# Tuning a nanobody against a Brix domain protein

The target is a Brix domain-containing ribosomal biogenesis protein from Methanotrichaceae.

Target sequence: MRFTTSRRPSPRARRFGRVLANYFGARYMTRGKSGLEDGDEVWMVVVEGSGGPAGLARRSGGEERILRFSAVQEGGAKRLTRKRAAVVGSGKAAAEVAEFFGLDLSPTASEGRLVRVQDGTIDLVDDGDLILRLEI

Starting nanobody, numbered sequentially along the chain: EVQLVESGGGVVQPGRSLRLSCAASGFTISSYYMSWVRQAPGKGLEWIGDIGRRGTTLYNPSLKSLVTISRDDSTNTLYLQMNSLRAEDTAIYYCAKLGVGVVPTPDLWGKGTLVTVSS

Here is the predicted structure of the unmutated complex.
């Protein structure tokens, strides 16, 4: 899994992509002239609206699926060690998030790196610290 | 009874602007992500952009500077404004309602409206 942006991204989109890559232990790739050509690679592309990042497009094997959000809230800066994340939450939304990121769904997990899915939000948490909140 | 009807297509000269409309009936467009998608002759579907429940827009990066999506909740109508049209913008333009979920996909499509950009 690799994170990138469109060509000529806003500073917010570039930072958003780098925060995500760091959180998920993935590479961030600066977008060049070439397209996304690795056939087996999953690409996560930051999609912008008029107010900044508003979606994340998962491209794999010729298919594209877009996780959409209305707002992004950043937590405090934190140096992240490499860890595996798990999704916590219940219902269809948590399952969709787990599948989208290729993560295990762990409904009872309470420690570590957690993608917490609650009504209307996706919280990227690391050892209890909020790294990023996506409002759906 | 639930349907989407696009209008405003036609023949336009290169460099001109055009606004397409999508009238929705049987549901409230502000409750869903709504999308514009186009299909040029002999090509696959190309996503143009969306507008979400809170009015948040997002756009295909290659079209971002050329299009604007808006809606009028009082008339339950979705709009696509296209500027600086070129021959490559010739396509059938569709509006779509996305389903519920975090990673939604279209579950209702309009019939489309043809835009031909030609001198």
């Amino acid at each position: 899994m690799r994170f990138t942006t469109s060509r000529r991204p806003s500073p917010r989109a570039r930072r958003f992509g780098r925060v995500l890559a760091n959180y998920f232990g993935a590479r961030y790739m600066t977008r060049g002239k070439s397209g996304l050509e690795d056939g087996d690679e999953v690409w996560m592309v930051v999609v912008e609206g008029s107010g900044g990042p508003a979606g994340l497009a998962r491209r794999s094997g010729g298919e594209e699926r877009i996780l959409r959000f209305s707002a992004v809230q950043e937590g405090g800066a934190k140096r992240l060690t490499r860890k595996r994340a798990a999704v916590v939450g219940s219902g269809k939304a948590a399952a969709e998030v787990a599948e989208f990121f290729g993560l295990d769904l762990s409904p009872t997990a309470s420690e570590g790196r957690l993608v917490r899915v609650q009504d209307g939000t996706i919280d990227l948490v690391d050892d209890g610290d909020l790294i990023l909140r996506l409002e759906i | 009874e639930v349907q989407l009807v696009e209008s405003g297509g036609g023949v336009v000269q290169p460099g001109r602007s055009l606004r397409l409309s999508c009238a929705a009936s049987g549901f409230t467009i502000s409750s869903y992500y709504m999308s514009w998608v186009r299909q040029a002759p002999g090509k696959g579907l190309e996503w143009i952009g969306d507008i979400g429940r809170r009015g948040t827009t997002l756009y295909n990066p290659s079209l971002k500077s050329l299009v604007t999506i808006s809606r009028d909740d009082s008339t339950n109508t979705l709009y696509l404004q296209m500027n600086s049209l070129r021959a490559e913008d010739t396509a059938i333009y569709y509006c779509a309602k996305l389903g519920v979920g975090v990673v939604p996909t279209p579950d209702l499509w309009g019939k489309g409206t043809l835009v031909t950009v030609s001198s």

Every structure here is predicted and every binding outcome is computed from those predictions, so nothing is measured.

## Step 1: Position 56

The first change is tryptophan in place of Thr56, in the binder's CDR2. For this variant, predicted affinity declines sharply.

Threonine rests against target Ser70, whereas the much larger indole lies on target Ser50 and Gly51. Binder Thr57 alters its bonding to Ser50, and binder Arg53 and Tyr59 lose their hydrogen bonds to the target backbone. The extra bulk probably unsettles the surrounding loop.

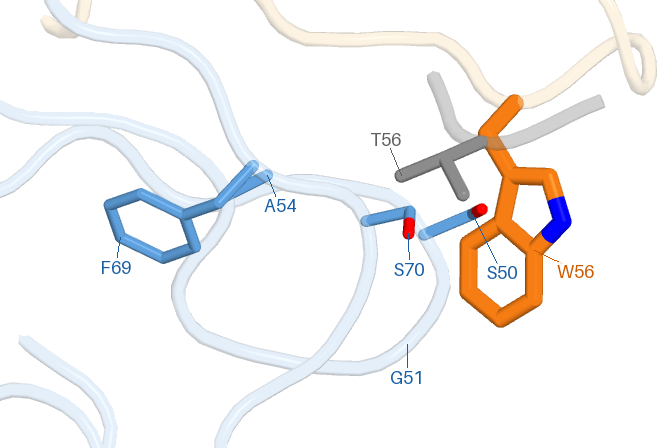
Tryptophan (orange) in place of Thr56 (gray), with target residues including Ser50, Gly51 and Ser70 in blue. Throughout, dashed lines are the polar contacts of just the one model drawn; only those that persist from model to model count as bonds in the text.

## Step 2: Positions 33 and 102

This step puts arginine in place of Tyr33 in CDR1 and threonine in place of Val102 in CDR3. By the model's reckoning, the variant is a weaker binder than the parent.

Arg33 brings a positive charge close to target Arg68. Thr102 adds a hydrogen bond to target Glu96, but gives up valine's contacts with target Leu67 and Val97 and its backbone pairing with Arg68. Either change could be responsible.

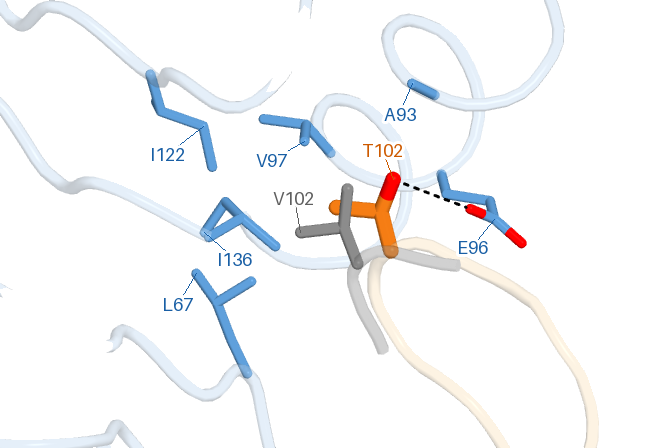
Threonine in place of Val102, with target Leu67, Ala93, Glu96 and Val97.

## Step 3: Positions 101 and 103

CDR3 receives aspartate in place of Gly101 and isoleucine in place of Val103. All told, the variant is predicted to bind much more weakly.

Glycine only grazes target Glu96. Aspartate forms a salt bridge with target Lys92, but also presses its negative charge against Glu96. Ile103 keeps target Leu67 and Phe100 while losing Arg65, and some CDR2 contacts disappear. Repulsion is a plausible cause, though the changes cannot be separated.

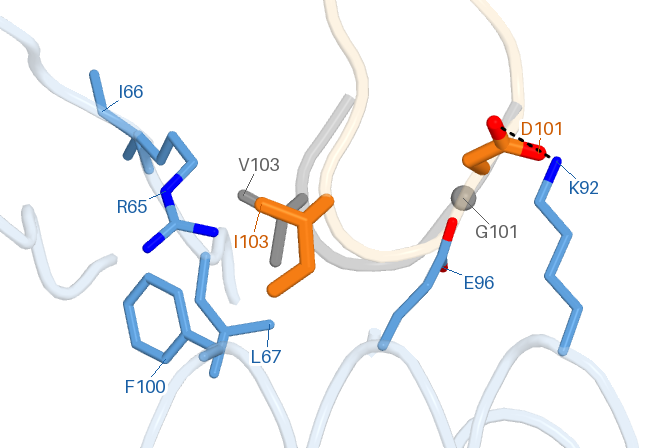
Aspartate in place of Gly101 and isoleucine in place of Val103, with target Arg65, Leu67, Lys92, Glu96 and Phe100.

## Step 4: Position 98

Next comes histidine in place of Leu98, in CDR3. For the histidine variant, computed affinity falls steeply.

Leucine lies against target Arg68, whose side chain offers a hydrocarbon stretch as well as a charge. With the more polar ring, the nanobody cannot be placed reliably, so there are no new contacts to interpret.

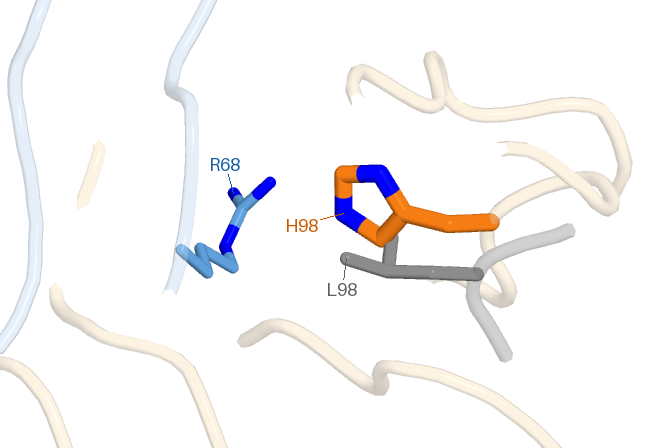
Histidine in place of Leu98, with target Arg68.

## Step 5: Position 98

The same site gets tyrosine in place of Leu98. By the model's reckoning, this is a far weaker binder than the parent.

No trustworthy bound arrangement emerges here either. A large, flat ring may not fit where leucine meets target Arg68, but that is only an inference.

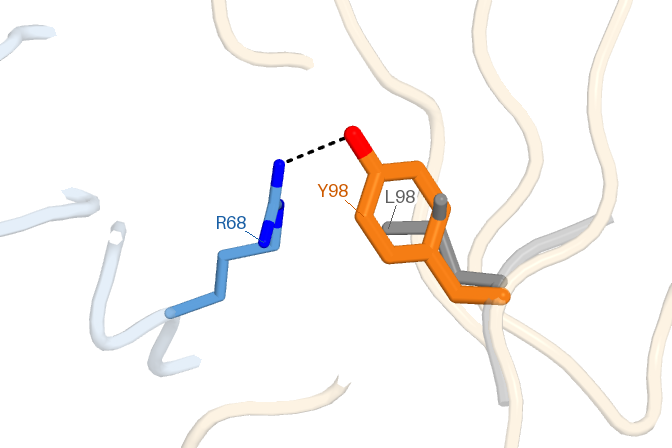
Tyrosine in place of Leu98, with target Arg68.

## Step 6: Position 98

Now the binder carries glutamate in place of Leu98. All told, it is expected to bind much more weakly.

Despite the opposite charges, glutamate hardly reaches target Arg68 and forms no salt bridge. Binder Trp47 and Thr105 pick up contacts, but CDR2 loses links to target Ser70, Glu135 and Ile136. Leucine's nonpolar fit seems to matter more here than a matching charge.

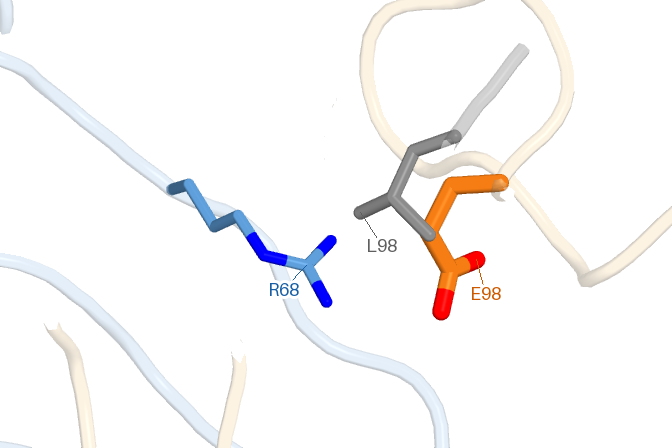
Glutamate in place of Leu98, with target Arg68.

## Step 7: Positions 33 and 104

This step pairs lysine in place of Tyr33 with leucine in place of Pro104, in CDR3. For this variant, predicted affinity drops a long way.

Both original residues lean on target Arg68, and Pro104 also hydrogen-bonds to it through the backbone. The variant has no dependable modelled complex, so charge repulsion and a looser loop remain guesses.

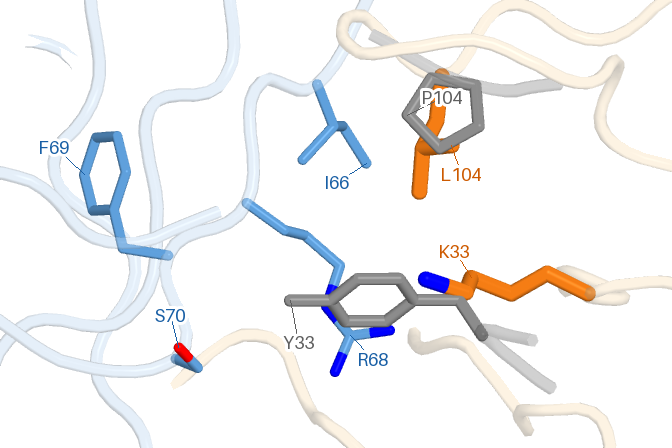
Lysine in place of Tyr33 and leucine in place of Pro104, with target Ile66, Arg68, Phe69 and Ser70.

## Step 8: Position 33

Here arginine in place of Tyr33 is the only change. The model rates this variant a weaker binder than the parent.

Like tyrosine, arginine touches target Arg68, but it sets two positive charges side by side. The nanobody shifts, with its Val102 reaching target Ile136 while its Arg54 loses the salt bridge to target Glu135. Repulsion is the likely cause, and this change alone could account for the decline in step 2.

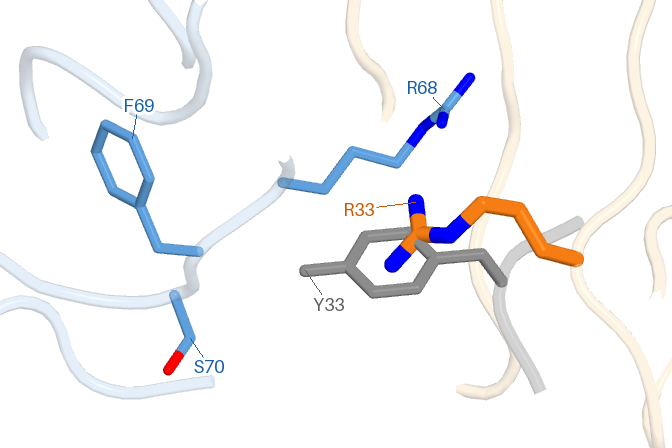
Arginine in place of Tyr33, with target Arg68, Phe69 and Ser70.

## Step 9: Positions 56 and 102

The changes are asparagine in place of Thr56 and proline in place of Val102. All told, the variant is predicted to bind more strongly, and both changes pass into the new parent.

Asn56 keeps the contact with target Ser70. Pro102 preserves the backbone pairing with target Arg68 and still meets Ala93 and Val97. It gives up target Leu67 and a hydrogen bond to Glu96, settling against Glu96 and Ile136 instead. Its ring may stiffen CDR3 in a useful shape, but neither change can be credited alone.

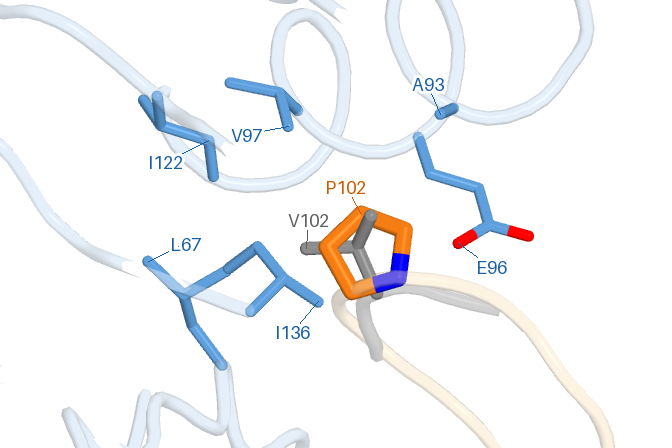
Proline in place of Val102, with target Ala93, Glu96, Val97 and Ile136.

## Step 10: Positions 33 and 102

The new parent takes tryptophan in place of Tyr33 and valine in place of Pro102. For this variant, modelled affinity declines sharply.

Trp33 still rests on target Arg68. Val102 regains its hydrogen bond to target Glu96 but lacks proline's Ile136 contact and backbone pairing with Arg68. Binder Thr57 and Pro104 also lose hydrogen bonds. Since valine makes that backbone pairing in the starting design, the bulkier Trp33 may share the blame.

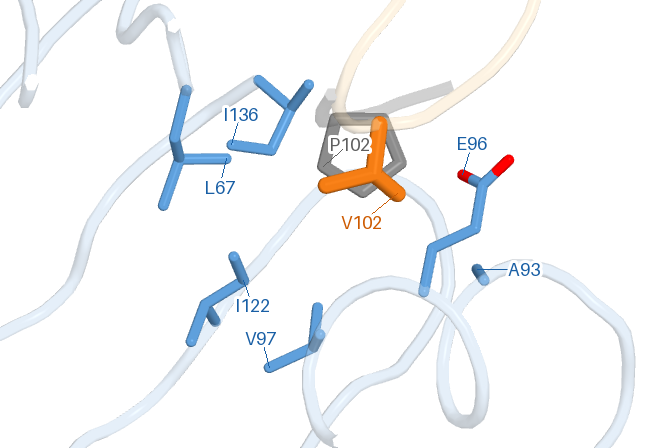
Valine in place of Pro102, with target Ala93, Glu96, Val97 and Ile136.

## Step 11: Position 58

CDR2 gets valine in place of Leu58. By the model's reckoning, this is a much weaker binder than the parent.

Valine touches the same target residues, Val47 and Ala54, but its neighbors suffer. Binder Trp47 comes away from target Val47, and binder Thr57 stops hydrogen-bonding to target Ser50. A shorter, beta-branched side chain probably alters how this whole patch sits.

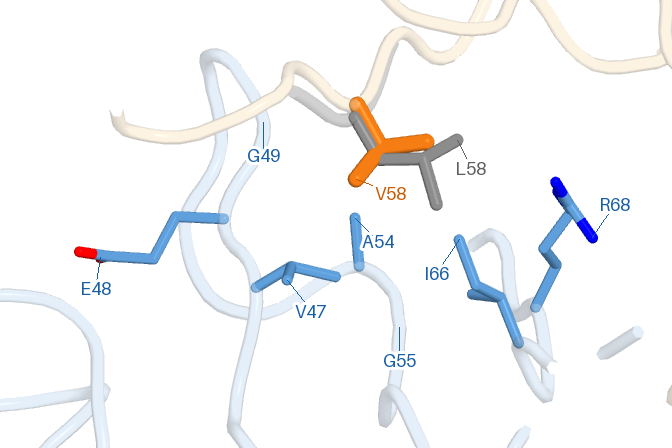
Valine in place of Leu58, with target Val47, Ala54 and Ile66.

## Step 12: Position 33

This step tries leucine in place of Tyr33. Overall, the variant is expected to bind more weakly.

Leucine stays against target Arg68, and binder Trp47 gains a hydrogen bond to target Glu64. However, binder Asn56 leaves target Ser70, and Thr57 loses its bonds to target Ser50. Merely touching Arg68 seems insufficient, and tyrosine's particular shape may help position CDR2.

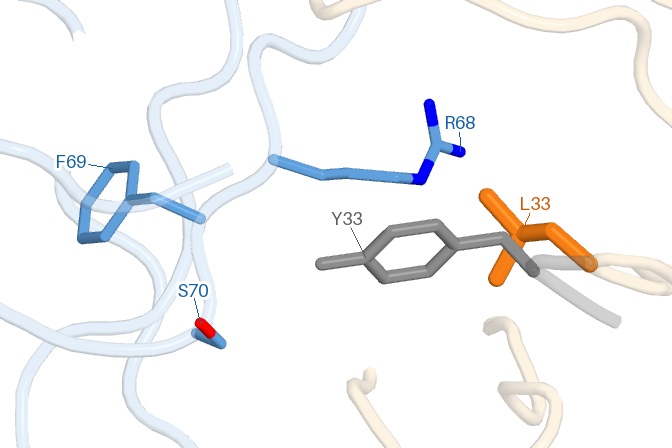
Leucine in place of Tyr33, with target Arg68, Phe69 and Ser70.

## Step 13: Positions 102 and 104

CDR3 takes isoleucine in place of Pro102 and serine in place of Pro104. For this variant, computed affinity falls heavily.

Ile102 reaches target Leu67 but loses the backbone pairing with target Arg68. Ser104 keeps a backbone hydrogen bond to Arg68 without proline's packing. Removing both rings may loosen the loop, though their separate contributions are unknown.

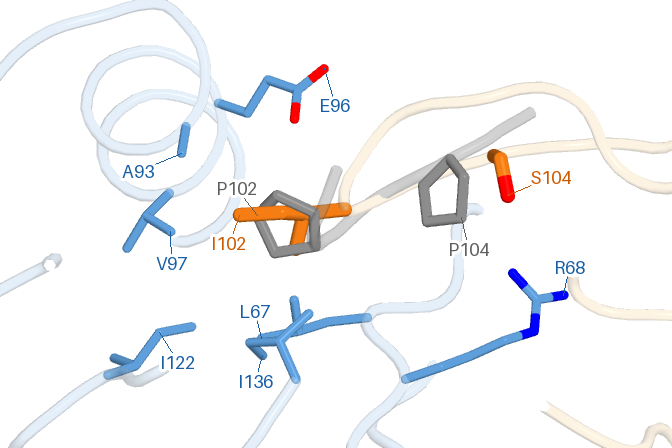
Isoleucine in place of Pro102 and serine in place of Pro104, with target Leu67, Arg68, Glu96 and Val97.

## Step 14: Position 56

The change is aspartate in place of Asn56. The model judges this variant a far weaker binder than the parent.

The side chains are almost the same shape, yet aspartate leaves target Ser70 and finds no lasting partner. Binder Thr57 also loses its hydrogen bonds to target Ser50. A charge that is costly to pull out of water, with nothing to compensate, could explain this.

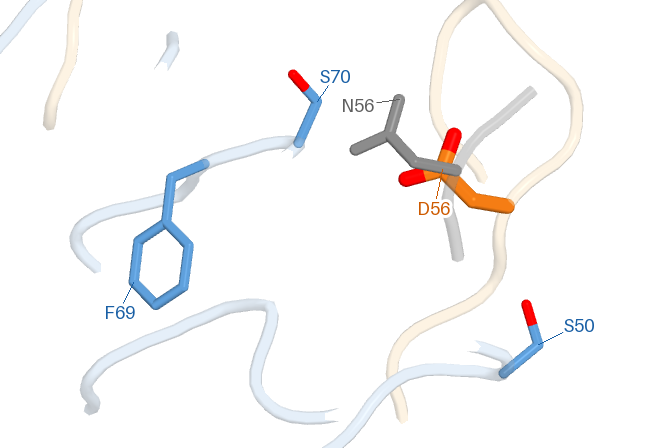
Aspartate in place of Asn56, with target Ser50, Phe69 and Ser70.

## Step 15: Position 98

Tyrosine in place of Leu98 returns, now alongside Asn56 and Pro102. All told, the variant is predicted to bind much more weakly.

This time tyrosine both contacts target Arg68 and hydrogen-bonds to it. Meanwhile, binder Pro104 loses its own bond to Arg68, Thr57 its bond to the target Ser50 backbone, and Lys64 its salt bridge to target Glu48. Accommodating the ring apparently costs more than the new bond returns.

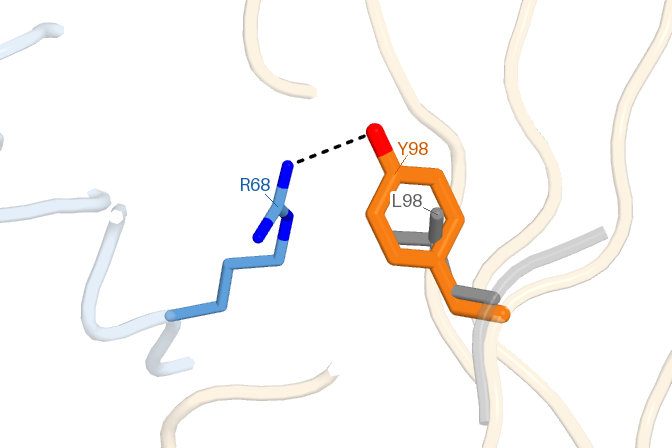
Tyrosine in place of Leu98, with target Arg68.

## Step 16: Position 59

CDR2 receives tryptophan in place of Tyr59. For this variant, predicted affinity improves, and it becomes the parent.

Tyrosine's contact is a backbone pairing with target Glu48. Tryptophan keeps that and also lies along target Glu48, Gly49 and Ser50. Binder Thr57 now pairs backbone to backbone with Ser50, while binder Lys64 loses its salt bridge to Glu48. The broad indole's added packing probably helps outweigh that loss.

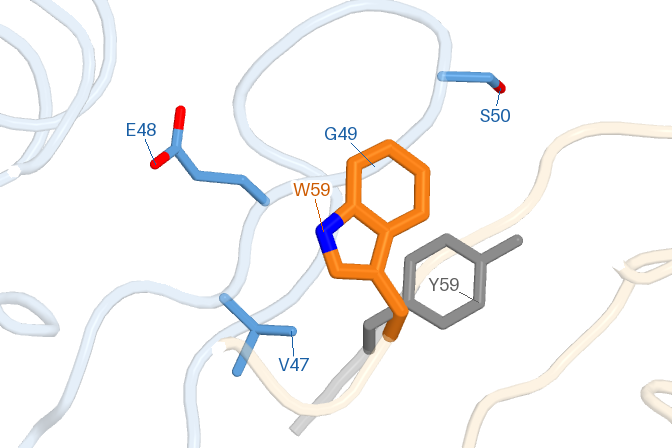
Tryptophan in place of Tyr59, with target Val47, Glu48, Gly49 and Ser50.

## Step 17: Position 104

This step puts asparagine in place of Pro104. By the model's reckoning, the variant is a much weaker binder than the parent.

The backbone hydrogen bond to target Arg68 survives, but the packing goes, as it does with serine. Binder Leu58 gains contact with Arg68, while binder Val103 leaves target Leu67 and swaps its hydrogen bond to target Glu96 for simple contact. Proline likely both covers Arg68 and holds its neighbor in position.

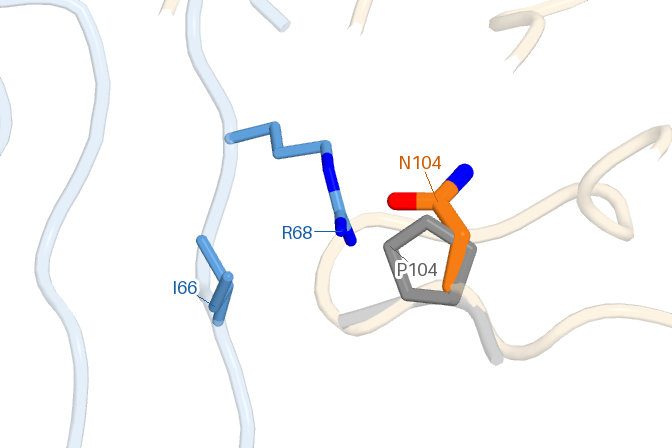
Asparagine in place of Pro104, with target Ile66 and Arg68.

## What the predictions favor

The best design has asparagine in place of Thr56, tryptophan in place of Tyr59 and proline in place of Val102. It is predicted to bind far more strongly than the starting nanobody, with a confidently modelled interface.

Final sequence: EVQLVESGGGVVQPGRSLRLSCAASGFTISSYYMSWVRQAPGKGLEWIGDIGRRGNTLWNPSLKSLVTISRDDSTNTLYLQMNSLRAEDTAIYYCAKLGVGPVPTPDLWGKGTLVTVSS

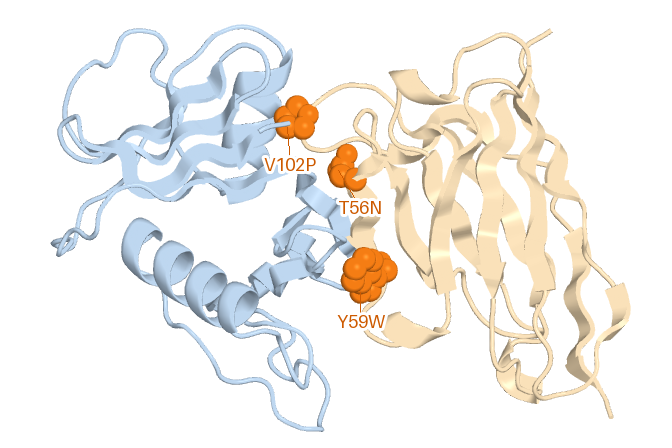
The final complex, with the target pale blue, the binder pale orange, and the changed side chains Asn56, Trp59 and Pro102 as orange spheres.

The modelled interface centers on target Arg68. Binder Asp50 supplies its salt bridge, Pro102 pairs with its backbone, and Tyr33, Leu98 and Pro104 surround it. The predictions favor those last three residues over every replacement tried. Nearby, they favor compact nonpolar side chains, with binder Pro102 against target Ala93, Val97 and Ile136, and binder Val103 against target Leu67 and Phe100.

In CDR2, they favor a small, neutral, polar residue at 56, leucine at 58 against target Val47 and Ala54, and tryptophan at 59 along target Glu48 to Ser50. Binder Thr57's hydrogen bonding to target Ser50 and Arg54's salt bridge to target Glu135 look worth preserving, since many variants with weaker predicted binding lose one or the other.

On the binder, the predictions argue against positive charge at 33, a bulky ring or negative charge at 56, a shorter side chain at 58, aromatic or acidic residues at 98, and giving up the proline at 104.